# A nanobody against a DUF1203 domain-containing protein

The starting design is a nanobody (VHH) that sits against a helical, alanine-rich surface of a DUF1203 domain-containing protein from Hyphomicrobiales. All structures and binding effects here are computed, and none has been tested by experiment. Residues are numbered sequentially along each chain, not by an antibody scheme.

Target: MPFRIRGIDPAAVAAAFALDDDGLAAIGAVRVIAEAGGGYPCRITLEEAEAGEDLILMNYEHQPASSPYGSRGPIYVRRRGLDRAGPLVLDHVPAQIRTRLLSVRAYDAADMIVEAEVVEGTELEALATAWLARPAIAYLHVHFARRGCFAARVERA

Starting nanobody: QVQLQESGGGLVQAGGSLRLSCAASGRTSGIVAMGWYRQAPGKERELVATILITDSAYYADSVRGRFTIARDNAKNTVYLQMNSLNPEDTAVYYCNAALLVVSRRRLEDYWGQGTQVTVSS

In the binder's CDR1, Val32 rests on target Ala15 and Leu19, and Ala33 on Ala15. Framework Tyr37 meets target Ala11. In CDR2, Leu52 lies against target Ala14 and Ala18, Thr54 against Ala18, and Tyr58 against Leu82. CDR3 places Val102 on target Ala26, Arg105 on Ile27, and Leu107 across Ala15, Ala16 and Ile27. Binder Arg106 touches the similarly charged target Arg72.

Every replacement is made in the binder, and each trial builds on and is compared with the best design so far.

## Trial 1: Ala98→Val and Leu100→Met

In CDR3, Ala98 grazes target Ala15, while Leu100 brushes target Leu19, Gly23, Ala26 and Ile27. The pair is predicted to be neutral and is not kept. Val98 presses on target Ala15 and Met100 on Leu19, Gly23 and Ile27, but binder Ala33 loses its contact with Ala15. The changes in packing may cancel out.

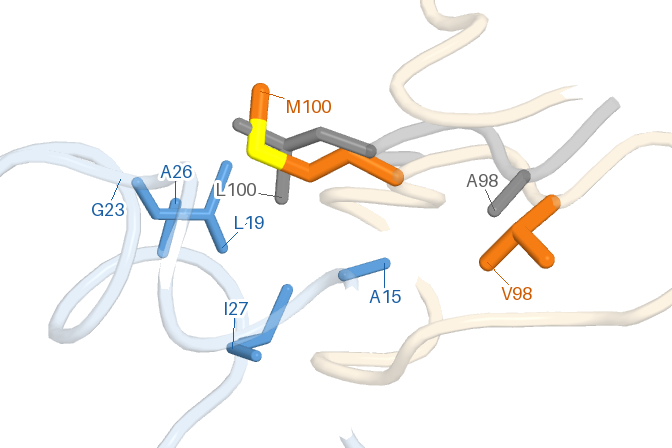
Ala98→Val and Leu100→Met near target Ala15, Leu19 and Ile27, with old side chains gray, new ones orange and target residues blue. Here and below, any dashes link polar atoms that lie close in one sampled model; the description keeps to bonds found in a majority of the models.

## Trial 2: Val102→Trp and Arg106→Trp

Val102 touches target Ala26, and Arg106 lies against target Arg72. The variant scores far below the best design so far and cannot be placed reliably on the target. Two bulky rings may be too much for this edge of the site, even with a like-charge pairing removed.

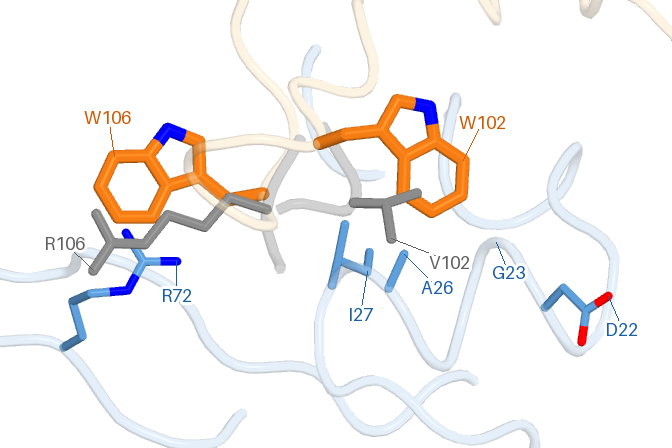
Val102→Trp and Arg106→Trp near target Ala26 and Arg72.

## Trial 3: Val32→His and Leu107→Phe

Val32 covers target Ala15 and Leu19, and Leu107 covers Ala15, Ala16 and Ile27. A large predicted loss follows, with the binder's position left uncertain. Rigid rings may fit this helical surface less well than aliphatic chains, though either replacement could be responsible.

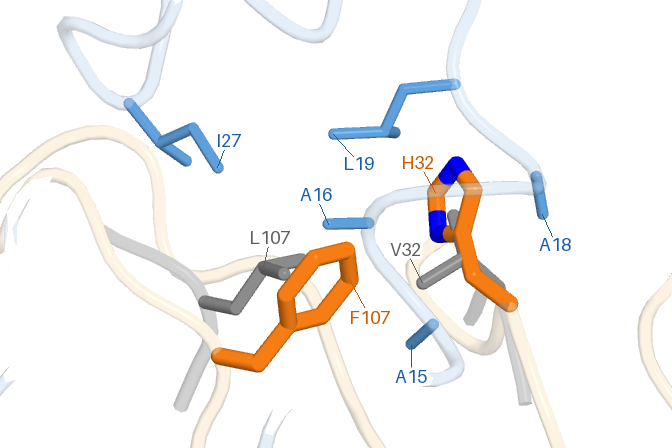
Val32→His and Leu107→Phe near target Ala15, Ala16, Leu19 and Ile27.

## Trial 4: Leu52→Val and Arg105→Asn

Leu52 contacts target Ala14 and Ala18, while Arg105 leans on target Ile27. This design is predicted to bind far worse, and no dependable arrangement emerges. Both new side chains are shorter, so they may fall short of the surfaces their predecessors cover.

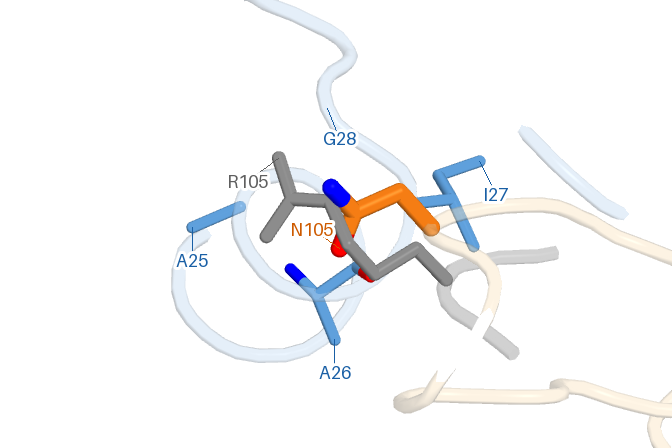
Arg105→Asn beside target Ala26 and Ile27.

## Trial 5: Ala33→Val and Arg105→Lys

Ala33 sits on target Ala15, and Arg105 on target Ile27. The pair underperforms badly in silico, leaving no trustworthy model of the complex. Keeping a positive charge at 105 does not protect this variant: valine may crowd the helix, or lysine may be a poor substitute for arginine's shape.

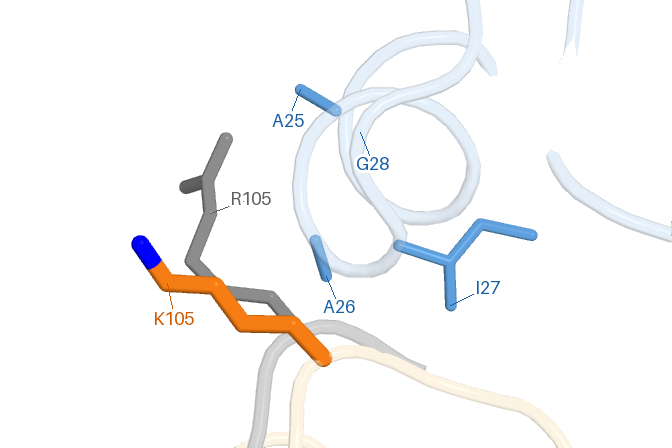
Arg105→Lys beside target Ala26 and Ile27.

## Trial 6: Leu52→Gly and Arg105→Gly

These replacements remove the side chains that touch target Ala14 and Ala18 (Leu52) and Ile27 (Arg105). They are predicted to be harmful, and the binder's placement is doubtful. Lost packing and floppier loops are plausible causes, though they do not explain why the loss is smaller than in trial 4.

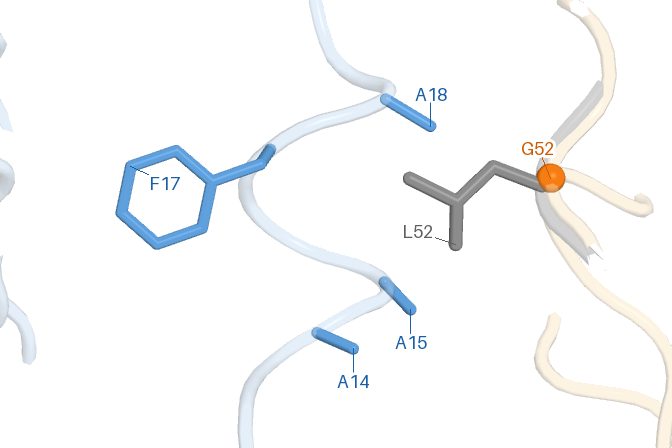
Leu52→Gly near target Ala14 and Ala18, with the variant laid onto the earlier design's pose.

## Trial 7: Ala33→Gly

Ala33 touches target Ala15 through its methyl group. Removing it is predicted to be harmless but brings no gain, so alanine stays. Gly33 makes no lasting contact with the target, which suggests that the methyl contributes little.

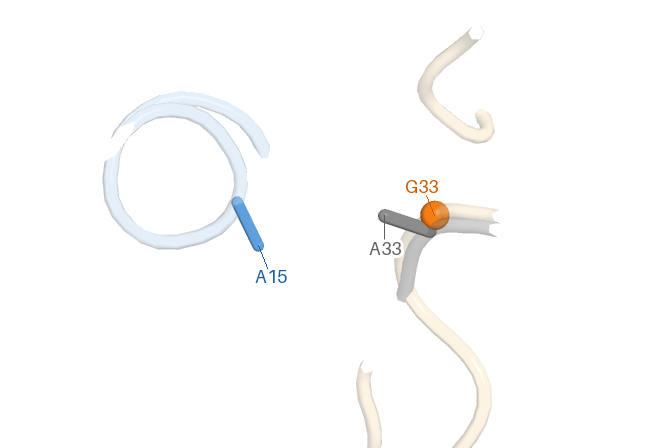
Ala33→Gly beside target Ala15.

## Trial 8: Val102→Ala and Arg106→Ile

Val102 meets target Ala26, and Arg106 meets target Arg72. The variant scores below the best design so far, with no reliable binding orientation. As in trial 2, removing the like-charge pairing does not pay when Val102 also changes. The original shape of one or both residues may matter more.

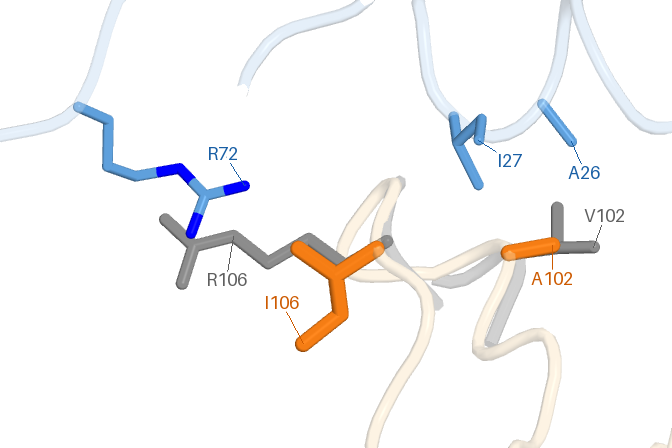
Val102→Ala and Arg106→Ile near target Ala26 and Arg72.

## Trial 9: Ser56→Glu and Tyr59→Gln

Neither of these CDR2 residues has a steady contact with the target. The result is a predicted gain, and both replacements are carried forward. Glu56 forms a salt bridge with target Arg79, while Gln59 skims target Asp83. The new charge pair is the likelier explanation, although the trial does not separate the two.

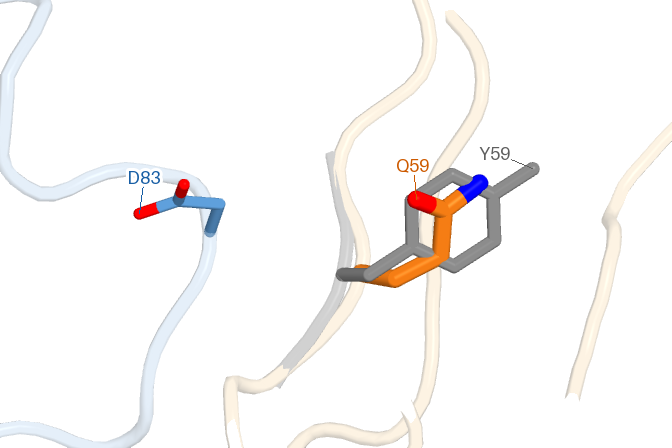
Tyr59→Gln near target Asp83, with the old binder laid onto the new pose.

## Trial 10: Tyr58→Asp

Tyr58 now lies against target Leu82 and Asp83. This single replacement is predicted to be very harmful, and the complex can no longer be modeled with confidence. Aspartate gives up the broad ring and would bring negative charge near target Asp83, and both effects probably count against it.

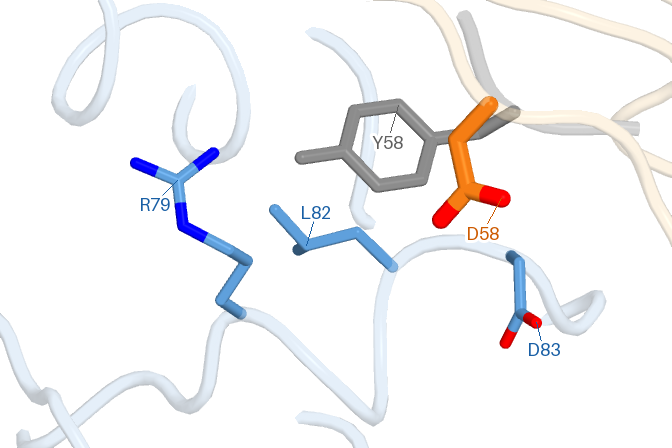
Tyr58→Asp near target Arg79, Leu82 and Asp83.

## Trial 11: Leu52→Val and Tyr58→His

Leu52 spans target Ala14, Phe17 and Ala18, and Tyr58 covers target Leu82 and Asp83. The design is predicted to bind worse. Val52 retains only Ala18, and His58 just grazes Asp83. Binder Arg105 gains packing on target Ile27, but binder Thr54 leaves Ala18 and the Glu56 salt bridge disappears. The smaller side chains seem to loosen CDR2 as a whole.

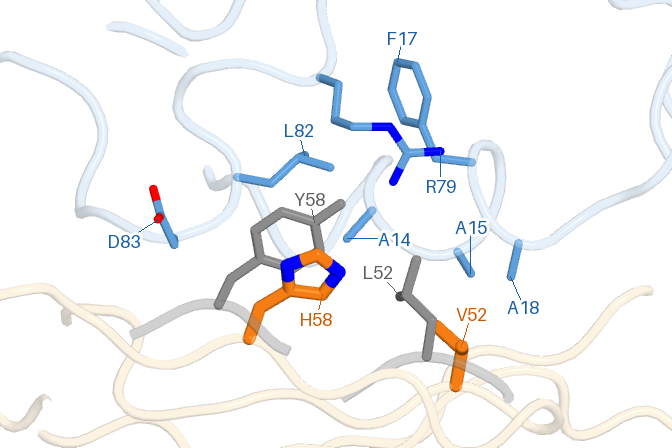
Leu52→Val and Tyr58→His near target Phe17, Ala18, Leu82 and Asp83.

## Trial 12: Val32→Lys and Ala57→Ile

Val32 currently touches target Ala15, while Ala57 in CDR2 has no regular partner on the target. The pair strongly outperforms the best design so far in silico, and both are kept.

Lys32 lies on target Leu19, presumably through its hydrocarbon stem, and Ile57 makes no steady contact. Binder Ala98 and Leu107 gain target Ala12, and framework Arg45 makes a backbone hydrogen bond with target Arg6, while binder Ala33 loses Ala15. The binder may have settled into a better position, but the contacts do not reveal which replacement is responsible.

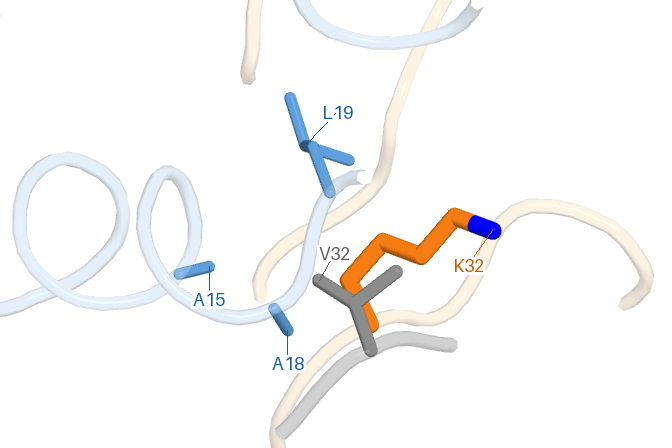
Val32→Lys near target Ala15 and Leu19.

## Trial 13: Asp109→Leu

Asp109 in CDR3 contacts target Ala11 and Ala12 and hydrogen-bonds to the Ala12 backbone. The replacement is predicted to be helpful and joins the best design so far.

Leu109 rests on target Ala11, and framework Leu47 gains target Arg84. Several contacts go, including binder Arg45 with target Arg6, Ala98 with Ala12, and Arg106's packing on Arg72. Covering alanines with a charged group carries a cost in lost hydration, so leucine may suit this spot even without the hydrogen bond.

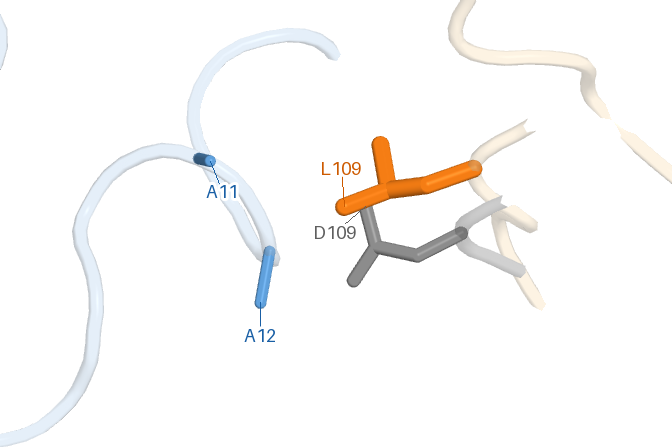
Asp109→Leu beside target Ala11 and Ala12.

## Trial 14: Tyr58→Asn and Arg105→Glu

Tyr58 now hydrogen-bonds to target Arg79 as well as covering Leu82 and Asp83. Arg105 lightly touches target Ala25 through Gly28, and Arg72. The variant scores far lower. Asn58 keeps the packing partners but loses the hydrogen bond, and Glu105 only brushes target Ala26 and Ile27. Binder Trp111 gains target Ala11. Tyrosine's lost reach may matter, as may the charge reversal.

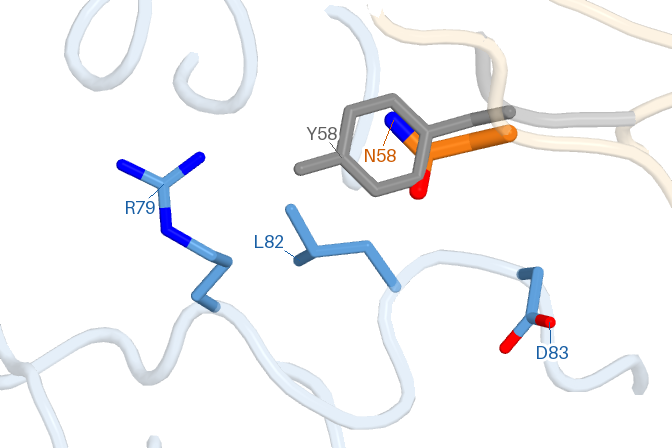
Tyr58→Asn near target Arg79, Leu82 and Asp83.

## Trial 15: Gly30→Asp and Glu56→Ser

Gly30 in CDR1 has no stable target contact, whereas Glu56 pairs with target Arg79. Together the replacements give a predicted loss. Neither new residue holds on to the target. Binder Leu109 gains target Ala12, but Leu47 loses Arg84, binder Arg106 loses a salt bridge with target Glu61, and binder Glu44 nears the like-charged target Glu155. This supports a role for Glu56, though Asp30 could contribute.

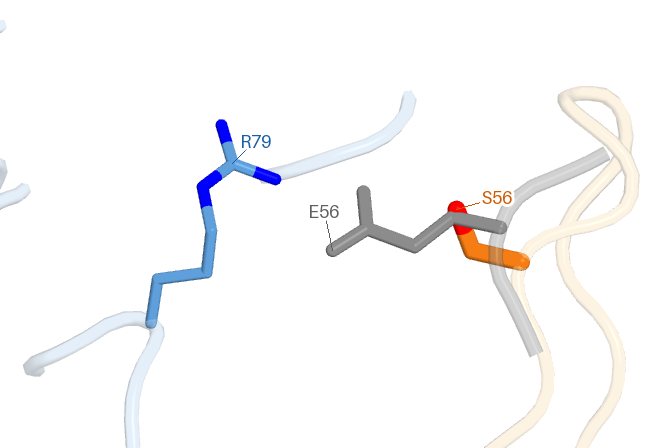
Glu56→Ser near target Arg79.

## Trial 16: Tyr58→Glu and Arg105→Asp

Tyr58 engages target Arg79, Leu82 and Asp83, while Arg105 skims the Ala25 to Gly28 stretch and Arg72. Predicted binding is far worse, and the binder finds no convincing position. As in trial 10, an acid near target Asp83 may be a poor exchange for the ring, though the effect of Asp105 cannot be separated out.

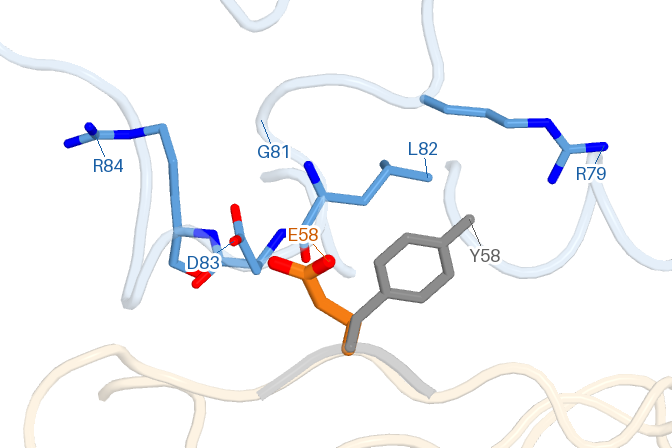
Tyr58→Glu near target Arg79, Leu82 and Asp83, with the variant laid onto the earlier design's pose.

## Trial 17: Glu56→Gln and Arg105→Tyr

Glu56 forms the salt bridge to target Arg79, and Arg105 rests lightly around target Ile27. The design underperforms by a wide margin in silico. Gln56 has no persistent contact, and Tyr105 merely grazes target Ala26 and Ile27. Glutamine has glutamate's size without its charge, so the result fits a need for charge at 56, but Tyr105 may share the blame.

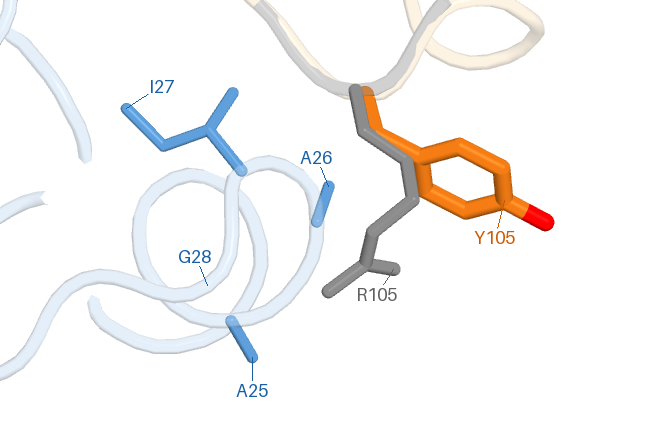
Arg105→Tyr beside target Ala26 and Ile27.

## Trial 18: Lys32→Ile and Leu107→His

Lys32 lies on target Leu19, and Leu107 on target Ala15, Ala16 and Ile27. The predicted loss is large, and how the variant sits is unresolved. As in trial 3, a ring may fit poorly in leucine's place, though position 32 changes in both trials too.

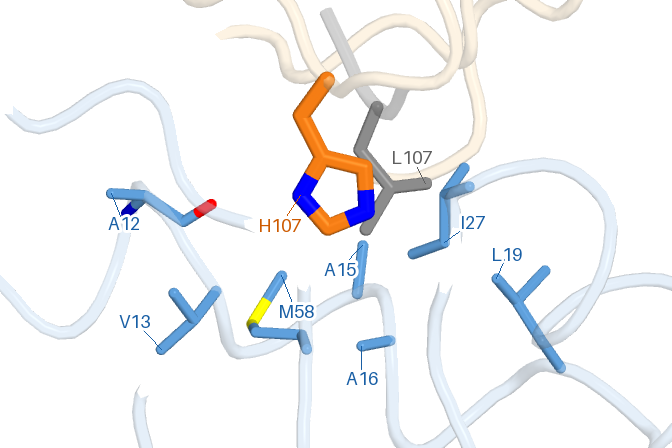
Leu107→His near target Ala15, Ala16 and Ile27.

## What this target wants from a binder

The overall best design comes from trial 13 and carries Val32→Lys, Ser56→Glu, Ala57→Ile, Tyr59→Gln and Asp109→Leu. It is predicted to bind far better than the start, with a confidently modeled interface.

Final nanobody: QVQLQESGGGLVQAGGSLRLSCAASGRTSGIKAMGWYRQAPGKERELVATILITDEIYQADSVRGRFTIARDNAKNTVYLQMNSLNPEDTAVYYCNAALLVVSRRRLELYWGQGTQVTVSS

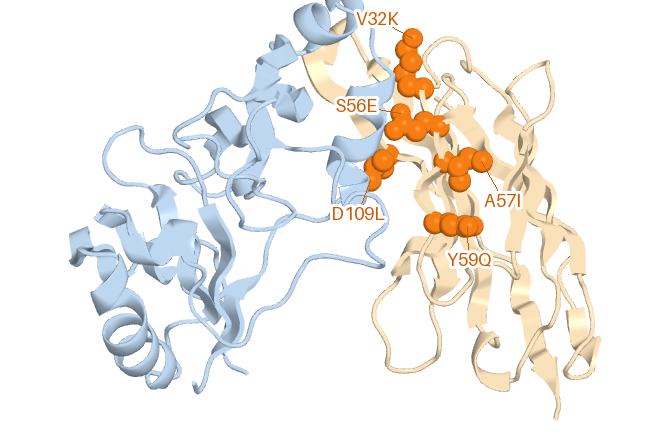
The final complex, with the target pale blue, the binder pale orange and the side chains that differ from the start as orange spheres.

On the target's helices, the predictions favor nonpolar contact. Binder Leu109 and Tyr37 cover target Ala11, Leu107 covers Ala15, Ala16 and Ile27, Leu52 covers Phe17 and Ala18, and Val102 covers Ala26. Binder Lys32 reaches target Leu19 and is best retained together with Ile57.

At the target's loop from Arg79 to Ala85, they favor a mix of packing and polar partners: an acid at binder position 56 for target Arg79, and tyrosine at 58 to hydrogen-bond with Arg79 while covering Leu82 and Asp83. In the final model, framework Leu47 also lies along this loop, and salt bridges join binder Arg64 to target Asp83, Glu44 to Arg6, and Arg106 to Glu61.

The predictions argue most clearly against giving up Tyr58, particularly for an acid. They also discourage shrinking Leu52, neutralizing Glu56, putting rings at 107, and replacing Val102, Arg105 or Arg106. Those warnings are less certain, because each rests on replacements made in pairs.